User: Which surface of the target, a DUF952 domain-containing protein from Plantibacter, does this 78-residue minibinder cover? Here are the two starting sequences.
Target: MTKILHVAIVDDWEASRPFGEYEVSTRAVPFVDAGFVHATTADGLPEVLDRVYGSLQLPLLLIVLDAEELQAAGAEVTWEPAPRVLAPLPTAGPAVIAELPLERDATGAWQVPAALAGLTMG
Starting binder: NKEESASSLRINFLKRYDFLKKQFENGKISNKEIIEQLKHFEDKFDKREKKASPELKTSIKIMKKGIKKLIKEYEKSQ

Predicted starting complex, target first:
């Protein structure tokens, strides 16, 4: 099982949930404009959080995805340079492994959730 | 004076829609009636969008698109 990670603004994810598909690429960029949903790996996550979301005060959610289940559902995943999902994300089902709230540390920096380690080790 | 936030409007819509959907399923309101209610919420989201930052506009646009899709589904099932 190959896990890839998407950082979502909570409001975008929750707005998408009733309708079954999430059509956002990254912070304030619709899927239709980018052509893909931006993803990363556990190693790449700290850089994305700092670079893209460091200035943002809105609540964030880490979406943990099964790349094989995405592909089984017809969503192509590419890996150069970072993972990209070439379709809207499903908001439920086997491809969505977890939805982890992101927290800030005492300095205000976004933290990698402790729960992620348990998922990547399983 | 505080205006309803985009997330509060979303939560209120979803609670109201859950009720309206049940009324429709029980035959208490028609396709036309639920469509009119959905269009009312679409207008509320449109008005809120005009005040929103780019990040907040994204979630509002998601809601508006979802509401348009629901309207089409109720129109097709008439």
């Amino acid at each position: 099982m190959t896990k890839i990670l998407h950082v979502a603004i909570v409001d975008d994810w929750e707005a998408s949930r009733p309708f079954g598909e999430y059509e956002v690429s990254t912070r304030a960029v619709p899927f239709v404009d980018a052509g893909f949903v931006h993803a990363t790996t556990a190693d790449g996550l700290p850089e994305v959080l700092d670079r893209v979301y460091g200035s943002l005060q809105l609540p964030l959610l880490l979406i943990v995805l099964d790349a094989e289940e995405l592909q089984a559902a017809g969503a192509e995943v590419t890996w150069e340079p970072a993972p990209r999902v070439l379709a809207p994300l499903p908001t439920a089902g086997p491809a969505v492994i977890a939805e982890l709230p992101l927290e800030r540390d005492a300095t205000g920096a976004w933290q990698v959730p402790a729960a992620l380690a348990g998922l990547t080790m399983g | 004076n505080k205006e309803e936030s985009a997330s509060s409007l979303r939560i209120n819509f979803l609670k109201r829609y859950d009720f309206l959907k049940k009324q429709f399923e029980n035959g208490k309101i028609s396709n036309k009636e639920i469509i009119e209610q959905l269009k009312h919420f679409e207008d509320k989201f449109d008005k809120r969008e005009k005040k929103a930052s780019p990040e907040l506009k994204t979630s509002i646009k998601i809601m508006k698109k979802g509401i348009k899709k629901l309207i089409k589904e109720y129109e097709k099932s008439q």

Model: It covers mainly the target helix running from Asp11 to Phe19, plus nearby loops around Glu23 to Pro30 and Leu56 to Leu58. The binder's helices 1 and 3 do the work. Its Arg10, Glu55 and Lys65 form salt bridges with the target's Asp11, Arg27 and Glu23, while its Leu14, Ile62, Met63 and Leu70 supply greasy contacts along the target helix. Nothing here has been measured at the bench: the structures and the effects on binding are all computed.

User: We are trying to decide which designs to keep, so should the threonine 58 to aspartate variant of the binder bind the target worse than the best design so far?

Model: Yes, far worse, by prediction. Binder Thr58, on helix 3, rests on the target's Asp12 and Val24. With aspartate there, the model gives no pose worth trusting, so no new contacts can be read. A likely reason is charge: aspartate would put a second negative group near Asp12. The starting design stays the best so far.

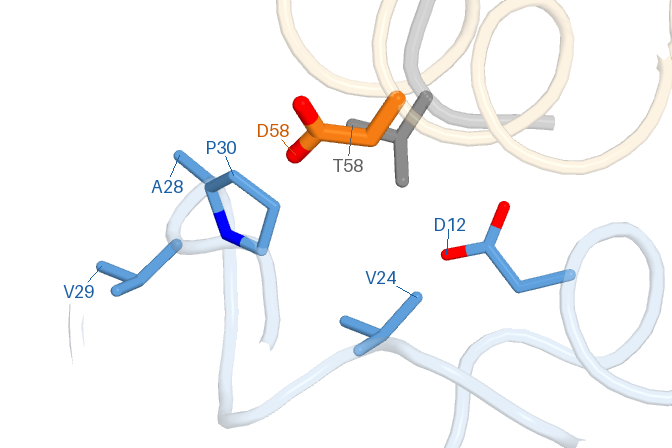
Threonine 58 to aspartate, with the old side chain in gray, the new one in orange and target residues, including Asp12 and Val24, in blue. The close-ups each come from a single predicted structure, whose polar contacts are dashed; the text follows the consensus of the predictions, so the two can differ.

User: With respect to the target, is the isoleucine 62 to lysine variant predicted to be an improvement on the best design so far?

Model: No, it is predicted to be a large step backward. Binder Ile62, on helix 3, packs against the target's Asp12, Ala15 and Ser16. The lysine version has no reliable pose. Although Asp12 might welcome a positive charge, lysine probably gives up too much of the greasy contact that isoleucine makes. The mutation is dropped.

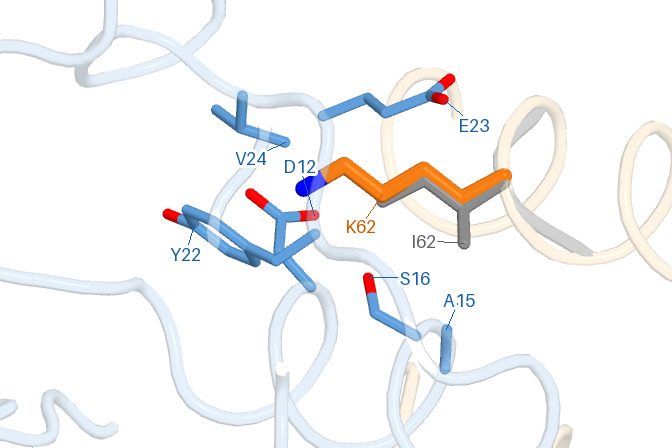
Isoleucine 62 to lysine, laid onto the earlier design's pose, near the target's Asp12, Ala15 and Ser16.

User: What's the effect of glutamate 55 to alanine on binding to the target?

Model: Negative, the predictions say. Binder Glu55, on helix 3, forms a salt bridge with the target's Arg27 and packs among Ile9, Ala28, Leu56 and Leu58. Alanine keeps only light contact with Ile9, Leu56 and Leu58. The loss of the charge pairing, and of side-chain bulk, plausibly explains the result. Glutamate stays.

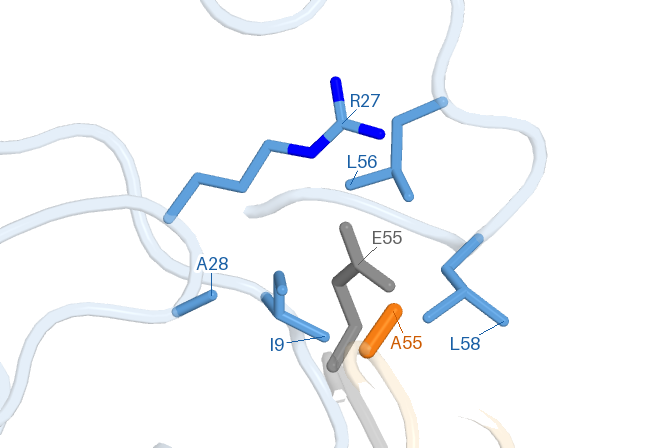
Glutamate 55 to alanine, beside the target's Ile9, Arg27, Ala28, Leu56 and Leu58.

User: Should the variant that combines serine 7 to glutamine with arginine 10 to tyrosine bind the target worse than the best design so far?

Model: Yes, much worse, as modelled. Both positions are on binder helix 1. Ser7 only grazes the target's Asp11, whereas Arg10 pairs with Asp11 and packs on Glu14 and Ala15. The double variant has no dependable pose. Tyrosine cannot replace arginine's positive charge, which may matter, but the two mutations are not separated. Neither is kept.

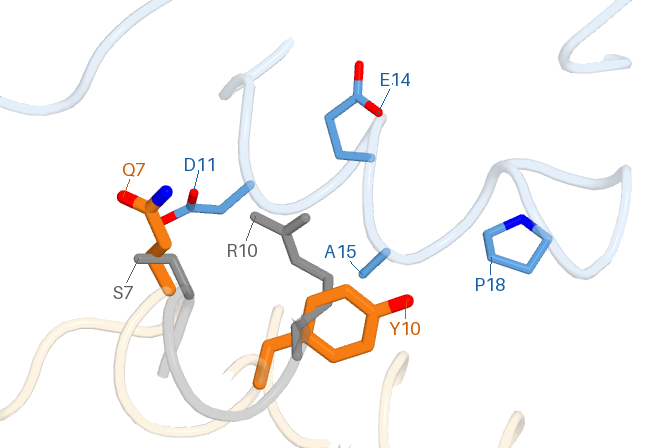
Serine 7 to glutamine and arginine 10 to tyrosine, near the target's Asp11, Glu14 and Ala15.

User: Is the leucine 14 to phenylalanine variant predicted to be an improvement on the best design so far?

Model: Yes, a predicted improvement. Binder Leu14, on helix 1, packs on the target's Pro18 alone. Phenylalanine keeps that contact and adds Phe19, so the larger aromatic side chain probably covers more of this greasy patch. This becomes the best design so far, and Phe14 is carried forward.

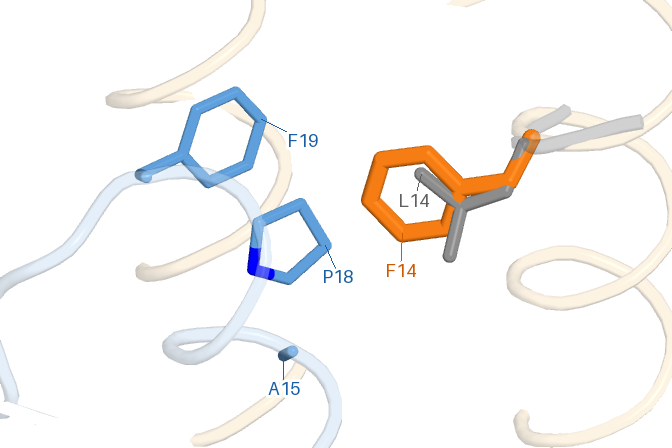
Leucine 14 to phenylalanine, against the target's Pro18 and Phe19.

User: What's the effect of proline 54 to alanine?

Model: Neutral, by prediction. Binder Pro54 sits on helix 3 at the edge of the interface, just brushing the target's Ala28, and alanine does the same. Neighboring Glu55 loses its contact with the target's Leu58, with no clear cost. With so little contact at position 54, a small effect is unsurprising. Proline is retained.

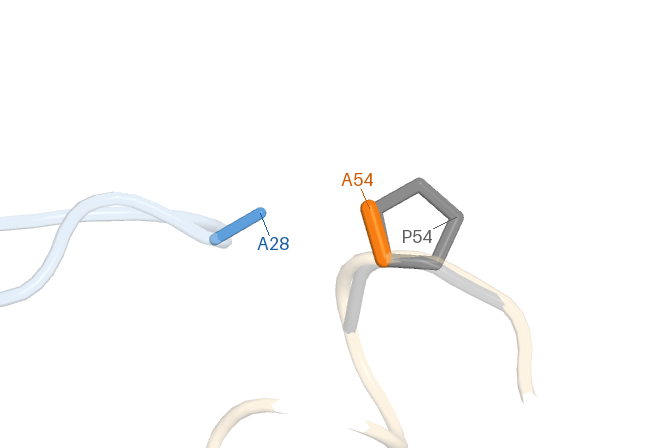
Proline 54 to alanine, at the target's Ala28.

User: Should the leucine 70 to tryptophan variant bind the target worse than the best design so far?

Model: No, about the same is expected. Binder Leu70, on helix 3, packs on the target's Phe19, and so does tryptophan. The bigger aromatic ring reaches no additional target residue, which may be why it brings no advantage. Leucine stays in the best design so far.

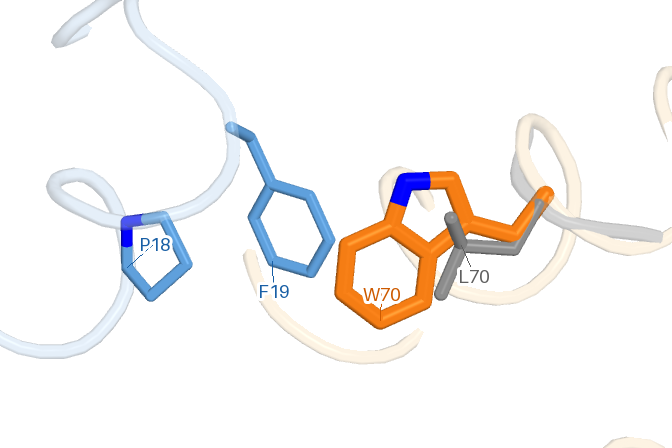
Leucine 70 to tryptophan, near the target's Pro18 and Phe19.

User: Is the variant with lysine 65 to tyrosine and isoleucine 67 to methionine predicted to be an improvement on the best design so far?

Model: No, a big step backward in the predictions. Lys65, on binder helix 3, makes a salt bridge with the target's Glu23; tyrosine merely grazes that residue. Position 67 lightly touches the target's Phe19 before and after. Losing the charge pair is the likelier culprit, though the pair of mutations was not split. Both are dropped.

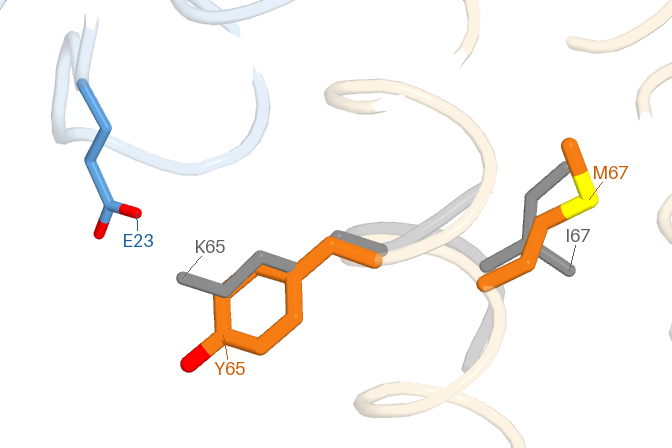
Lysine 65 to tyrosine and isoleucine 67 to methionine, with the target's Glu23.

User: What's the effect of lysine 39 to arginine together with serine 59 to threonine?

Model: Positive, as predicted. Binder position 39, on helix 2, has no lasting target contact with either residue. On helix 3, Ser59 packs on the target's Asp11 and Asp12, and its backbone hydrogen-bonds to Asp12. Threonine keeps the backbone bond and the Asp11 contact and adds a second hydrogen bond to Asp12. That may help, but the mutations were tested only together. Both carry forward in the new best design so far.

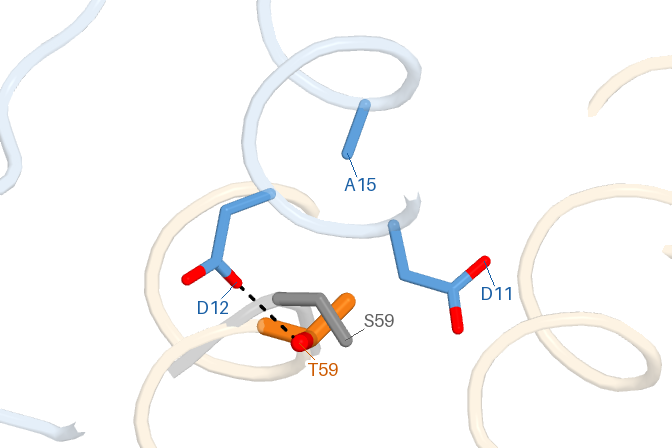
Serine 59 to threonine, facing the target's Asp11, Asp12 and Ala15.

User: Should the variant with arginine 10 to glutamine, phenylalanine 14 to leucine and glutamate 55 to aspartate bind the target worse than the best design so far?

Model: Yes, far worse, according to the model. Gln10 loses the salt bridge to the target's Asp11, though its side chain hydrogen-bonds to that residue's backbone. Leu14 gives up Phe19 and barely meets Pro18. Asp55 keeps the salt bridge to Arg27 but loses Ala28 and Leu58, perhaps because it is shorter. The blame cannot be divided among the three, and none is kept.

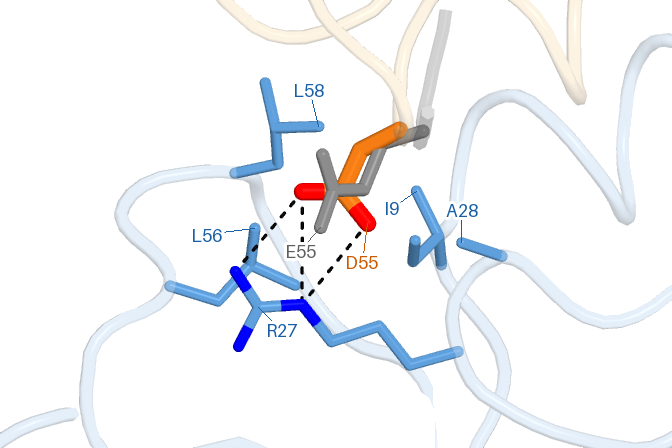
Glutamate 55 to aspartate, among the target's Ile9, Arg27, Ala28, Leu56 and Leu58.

User: Is the variant with glutamate 55 to serine and threonine 58 to asparagine predicted to be an improvement on the best design so far?

Model: No, a severe step backward is predicted. Ser55 loses the salt bridge to the target's Arg27 and most of the packing around it. Asn58 gains a hydrogen bond to Asp12 but gives up Val24. The new polar contact apparently does not make up for what is lost, although the two changes are not separated. The best design so far is unchanged.

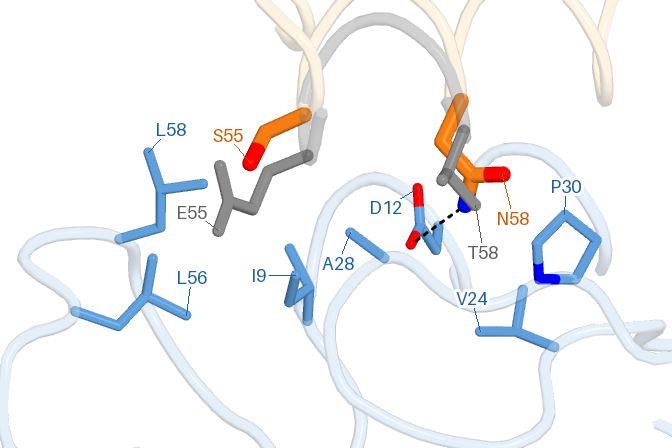
Glutamate 55 to serine and threonine 58 to asparagine, near the target's Asp12, Val24 and Leu58.

User: What's the effect of arginine 10 to asparagine, glutamate 55 to tryptophan and threonine 58 to histidine together?

Model: Negative, and strongly so by prediction. The triple variant has no trustworthy pose, so its new contacts are unknown. Asparagine and tryptophan do remove the charges that pair with the target's Asp11 and Arg27, a plausible reason for the drop. Histidine's share cannot be told. All three are rejected.

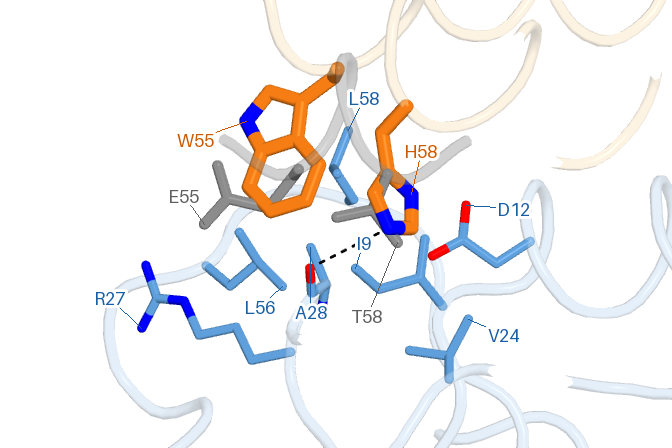
Glutamate 55 to tryptophan and threonine 58 to histidine, near the target's Asp12, Val24 and Arg27.

User: Should the variant with phenylalanine 14 to methionine and methionine 63 to phenylalanine bind the target worse than the best design so far?

Model: Yes, worse, in the predictions. Met14 still packs on the target's Pro18 but loses Phe19. Phe63, on helix 3, packs more fully on Ala15, while binder Arg10 loses its salt bridge to Asp11. Those losses may outweigh the gain, but the mutations came as a pair. Phe14 and Met63 remain.

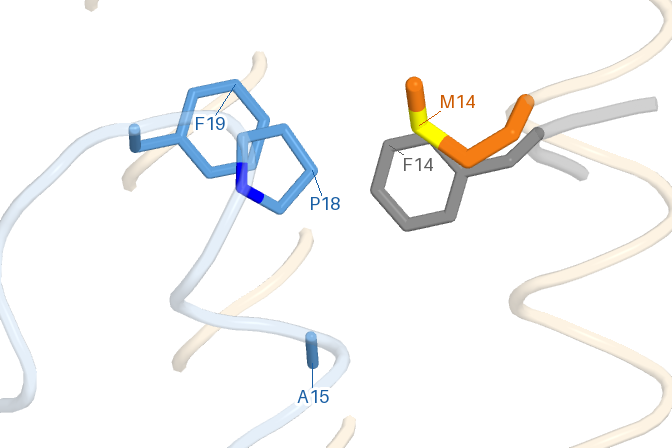
Phenylalanine 14 to methionine, by the target's Ala15, Pro18 and Phe19.

User: Is the variant with proline 54 to valine, glutamate 55 to arginine and threonine 58 to serine predicted to be an improvement on the best design so far?

Model: No, a step backward in the model. Arg55 barely reaches the target's Leu58, and a positive charge is a poor match for Arg27, the likeliest problem. Val54 makes no lasting contact. Ser58 swaps Val24 for Ala28 and a hydrogen bond to Asp12. No single change can be blamed with certainty, and none is carried forward.

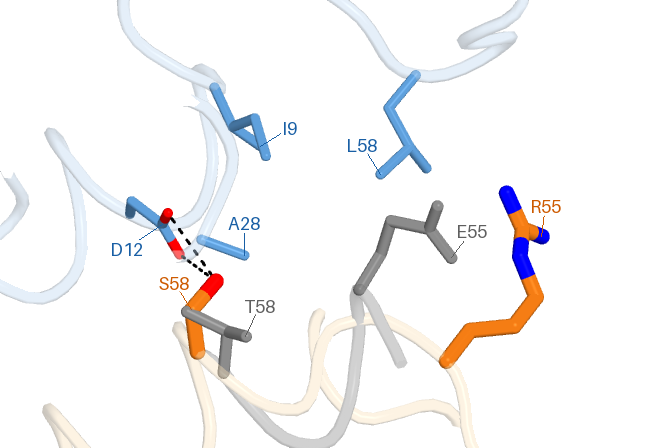
Glutamate 55 to arginine and threonine 58 to serine, with the old binder laid onto the new pose, near the target's Asp12, Ala28 and Leu58.

User: What's the effect of threonine 58 to valine?

Model: Neutral, by prediction. Valine keeps the contact with the target's Val24 and adds Ala28 and Pro30, a sensible fit for a greasy side chain. Even so, the extra packing brings no clear predicted gain, and the contacts do not say why. Threonine stays for now.

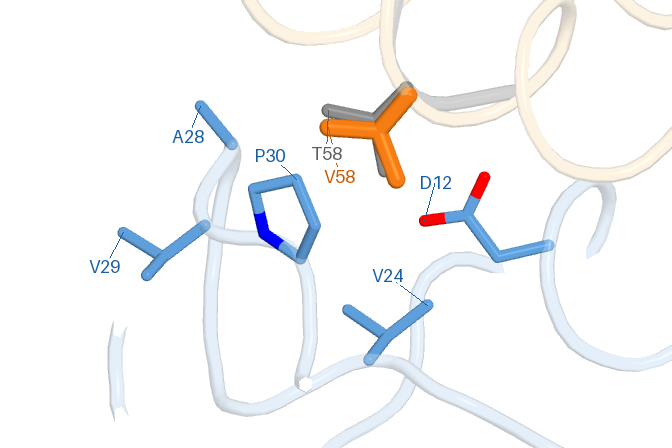
Threonine 58 to valine, beside the target's Val24, Ala28 and Pro30.

User: Should the variant with leucine 56 to aspartate, threonine 58 to valine and methionine 63 to leucine bind the target worse than the best design so far?

Model: No, it should bind better, by prediction. Val58 again packs on the target's Val24, Ala28 and Pro30, and Leu63 packs on Ala15, which Met63 barely meets. Asp56 only skims Leu58. Since valine 58 alone was neutral, the gain seems to need at least one of the other mutations, but which one is unresolved. All three enter the new best design so far.

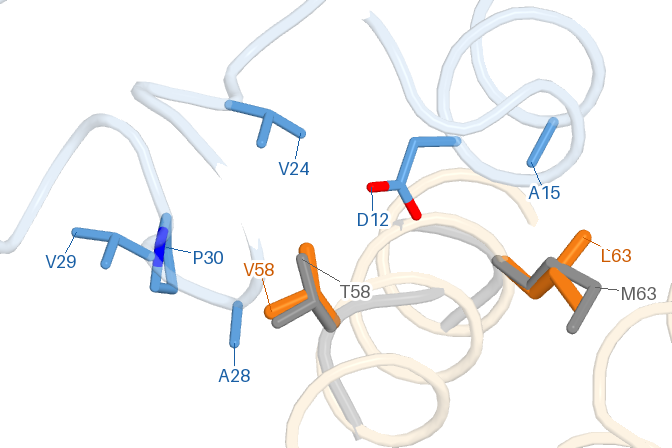
Threonine 58 to valine and methionine 63 to leucine, near the target's Ala15, Val24, Ala28 and Pro30.

User: Is the variant with serine 7 to valine, isoleucine 62 to methionine and leucine 63 to valine predicted to be an improvement on the best design so far?

Model: No, a large step backward is predicted. Val7 cannot keep Ser7's side-chain hydrogen bond to the target's Asp11. Met62 shifts from Ala15 and Ser16 toward Glu23 and Val24, and Val63 touches Ala15 only lightly. Weaker cover of the target helix is a reasonable suspect, with the three effects left unseparated. All are dropped.

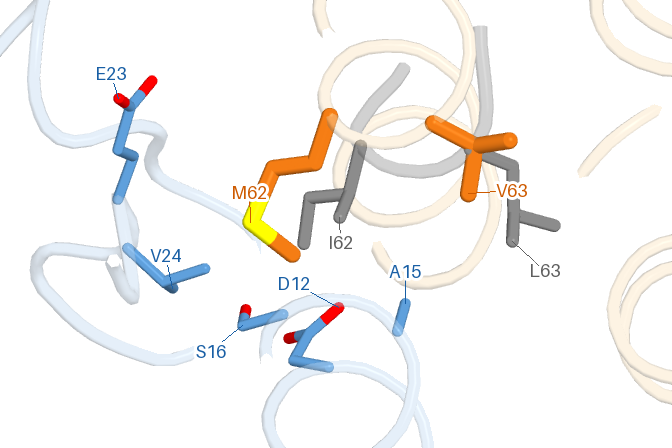
Isoleucine 62 to methionine and leucine 63 to valine, near the target's Ala15, Ser16, Glu23 and Val24.

User: What's the effect of serine 7 to threonine?

Model: Neutral, as modelled. Threonine keeps the hydrogen bond to the target's Asp11 and packs on it a little more. Both side chains carry a hydroxyl, which fits the similar result. Serine stays.

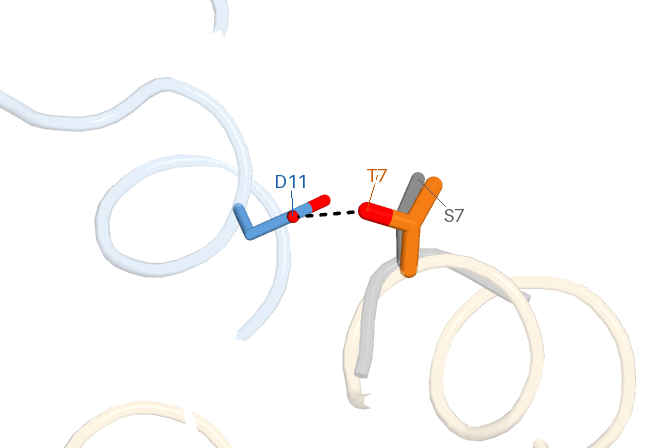
Serine 7 to threonine, at the target's Asp11.

User: Which design is the overall best, then?

Model: It is the one carrying Phe14, Arg39, Asp56, Val58, Thr59 and Leu63, predicted to bind far better than the starting design.
Final binder: NKEESASSLRINFFKRYDFLKKQFENGKISNKEIIEQLRHFEDKFDKREKKASPEDKVTIKILKKGIKKLIKEYEKSQ

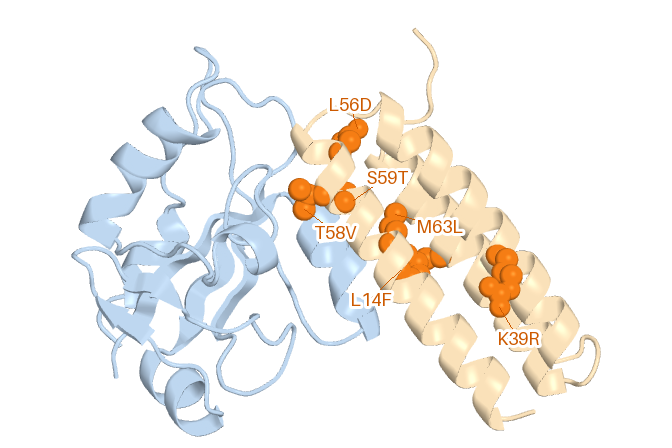
The whole final complex, with the target in pale blue, the binder in pale orange and the side chains that differ from the start as orange spheres.

User: What does this target want from a binder?

Model: The predictions favor matching charges around a greasy center. At binder position 55, glutamate suits the target's Arg27: alanine alone is predicted to be worse, and every other replacement sits in a losing combination. Arginine 10 and lysine 65 appear to suit Asp11 and Glu23, though their replacements were never tested alone.

Between those charges, position 14 favors phenylalanine over leucine, against Pro18 and Phe19. Position 62 favors isoleucine; lysine is strongly disfavored, and methionine appears only in a losing combination. Position 58 accepts threonine or valine, but aspartate near Asp12 is best avoided. Leucine 63 and threonine 59 belong to winning combinations, so their own contributions remain uncertain. Positions 7, 54 and 70 tolerate threonine, alanine and tryptophan respectively, with little predicted change.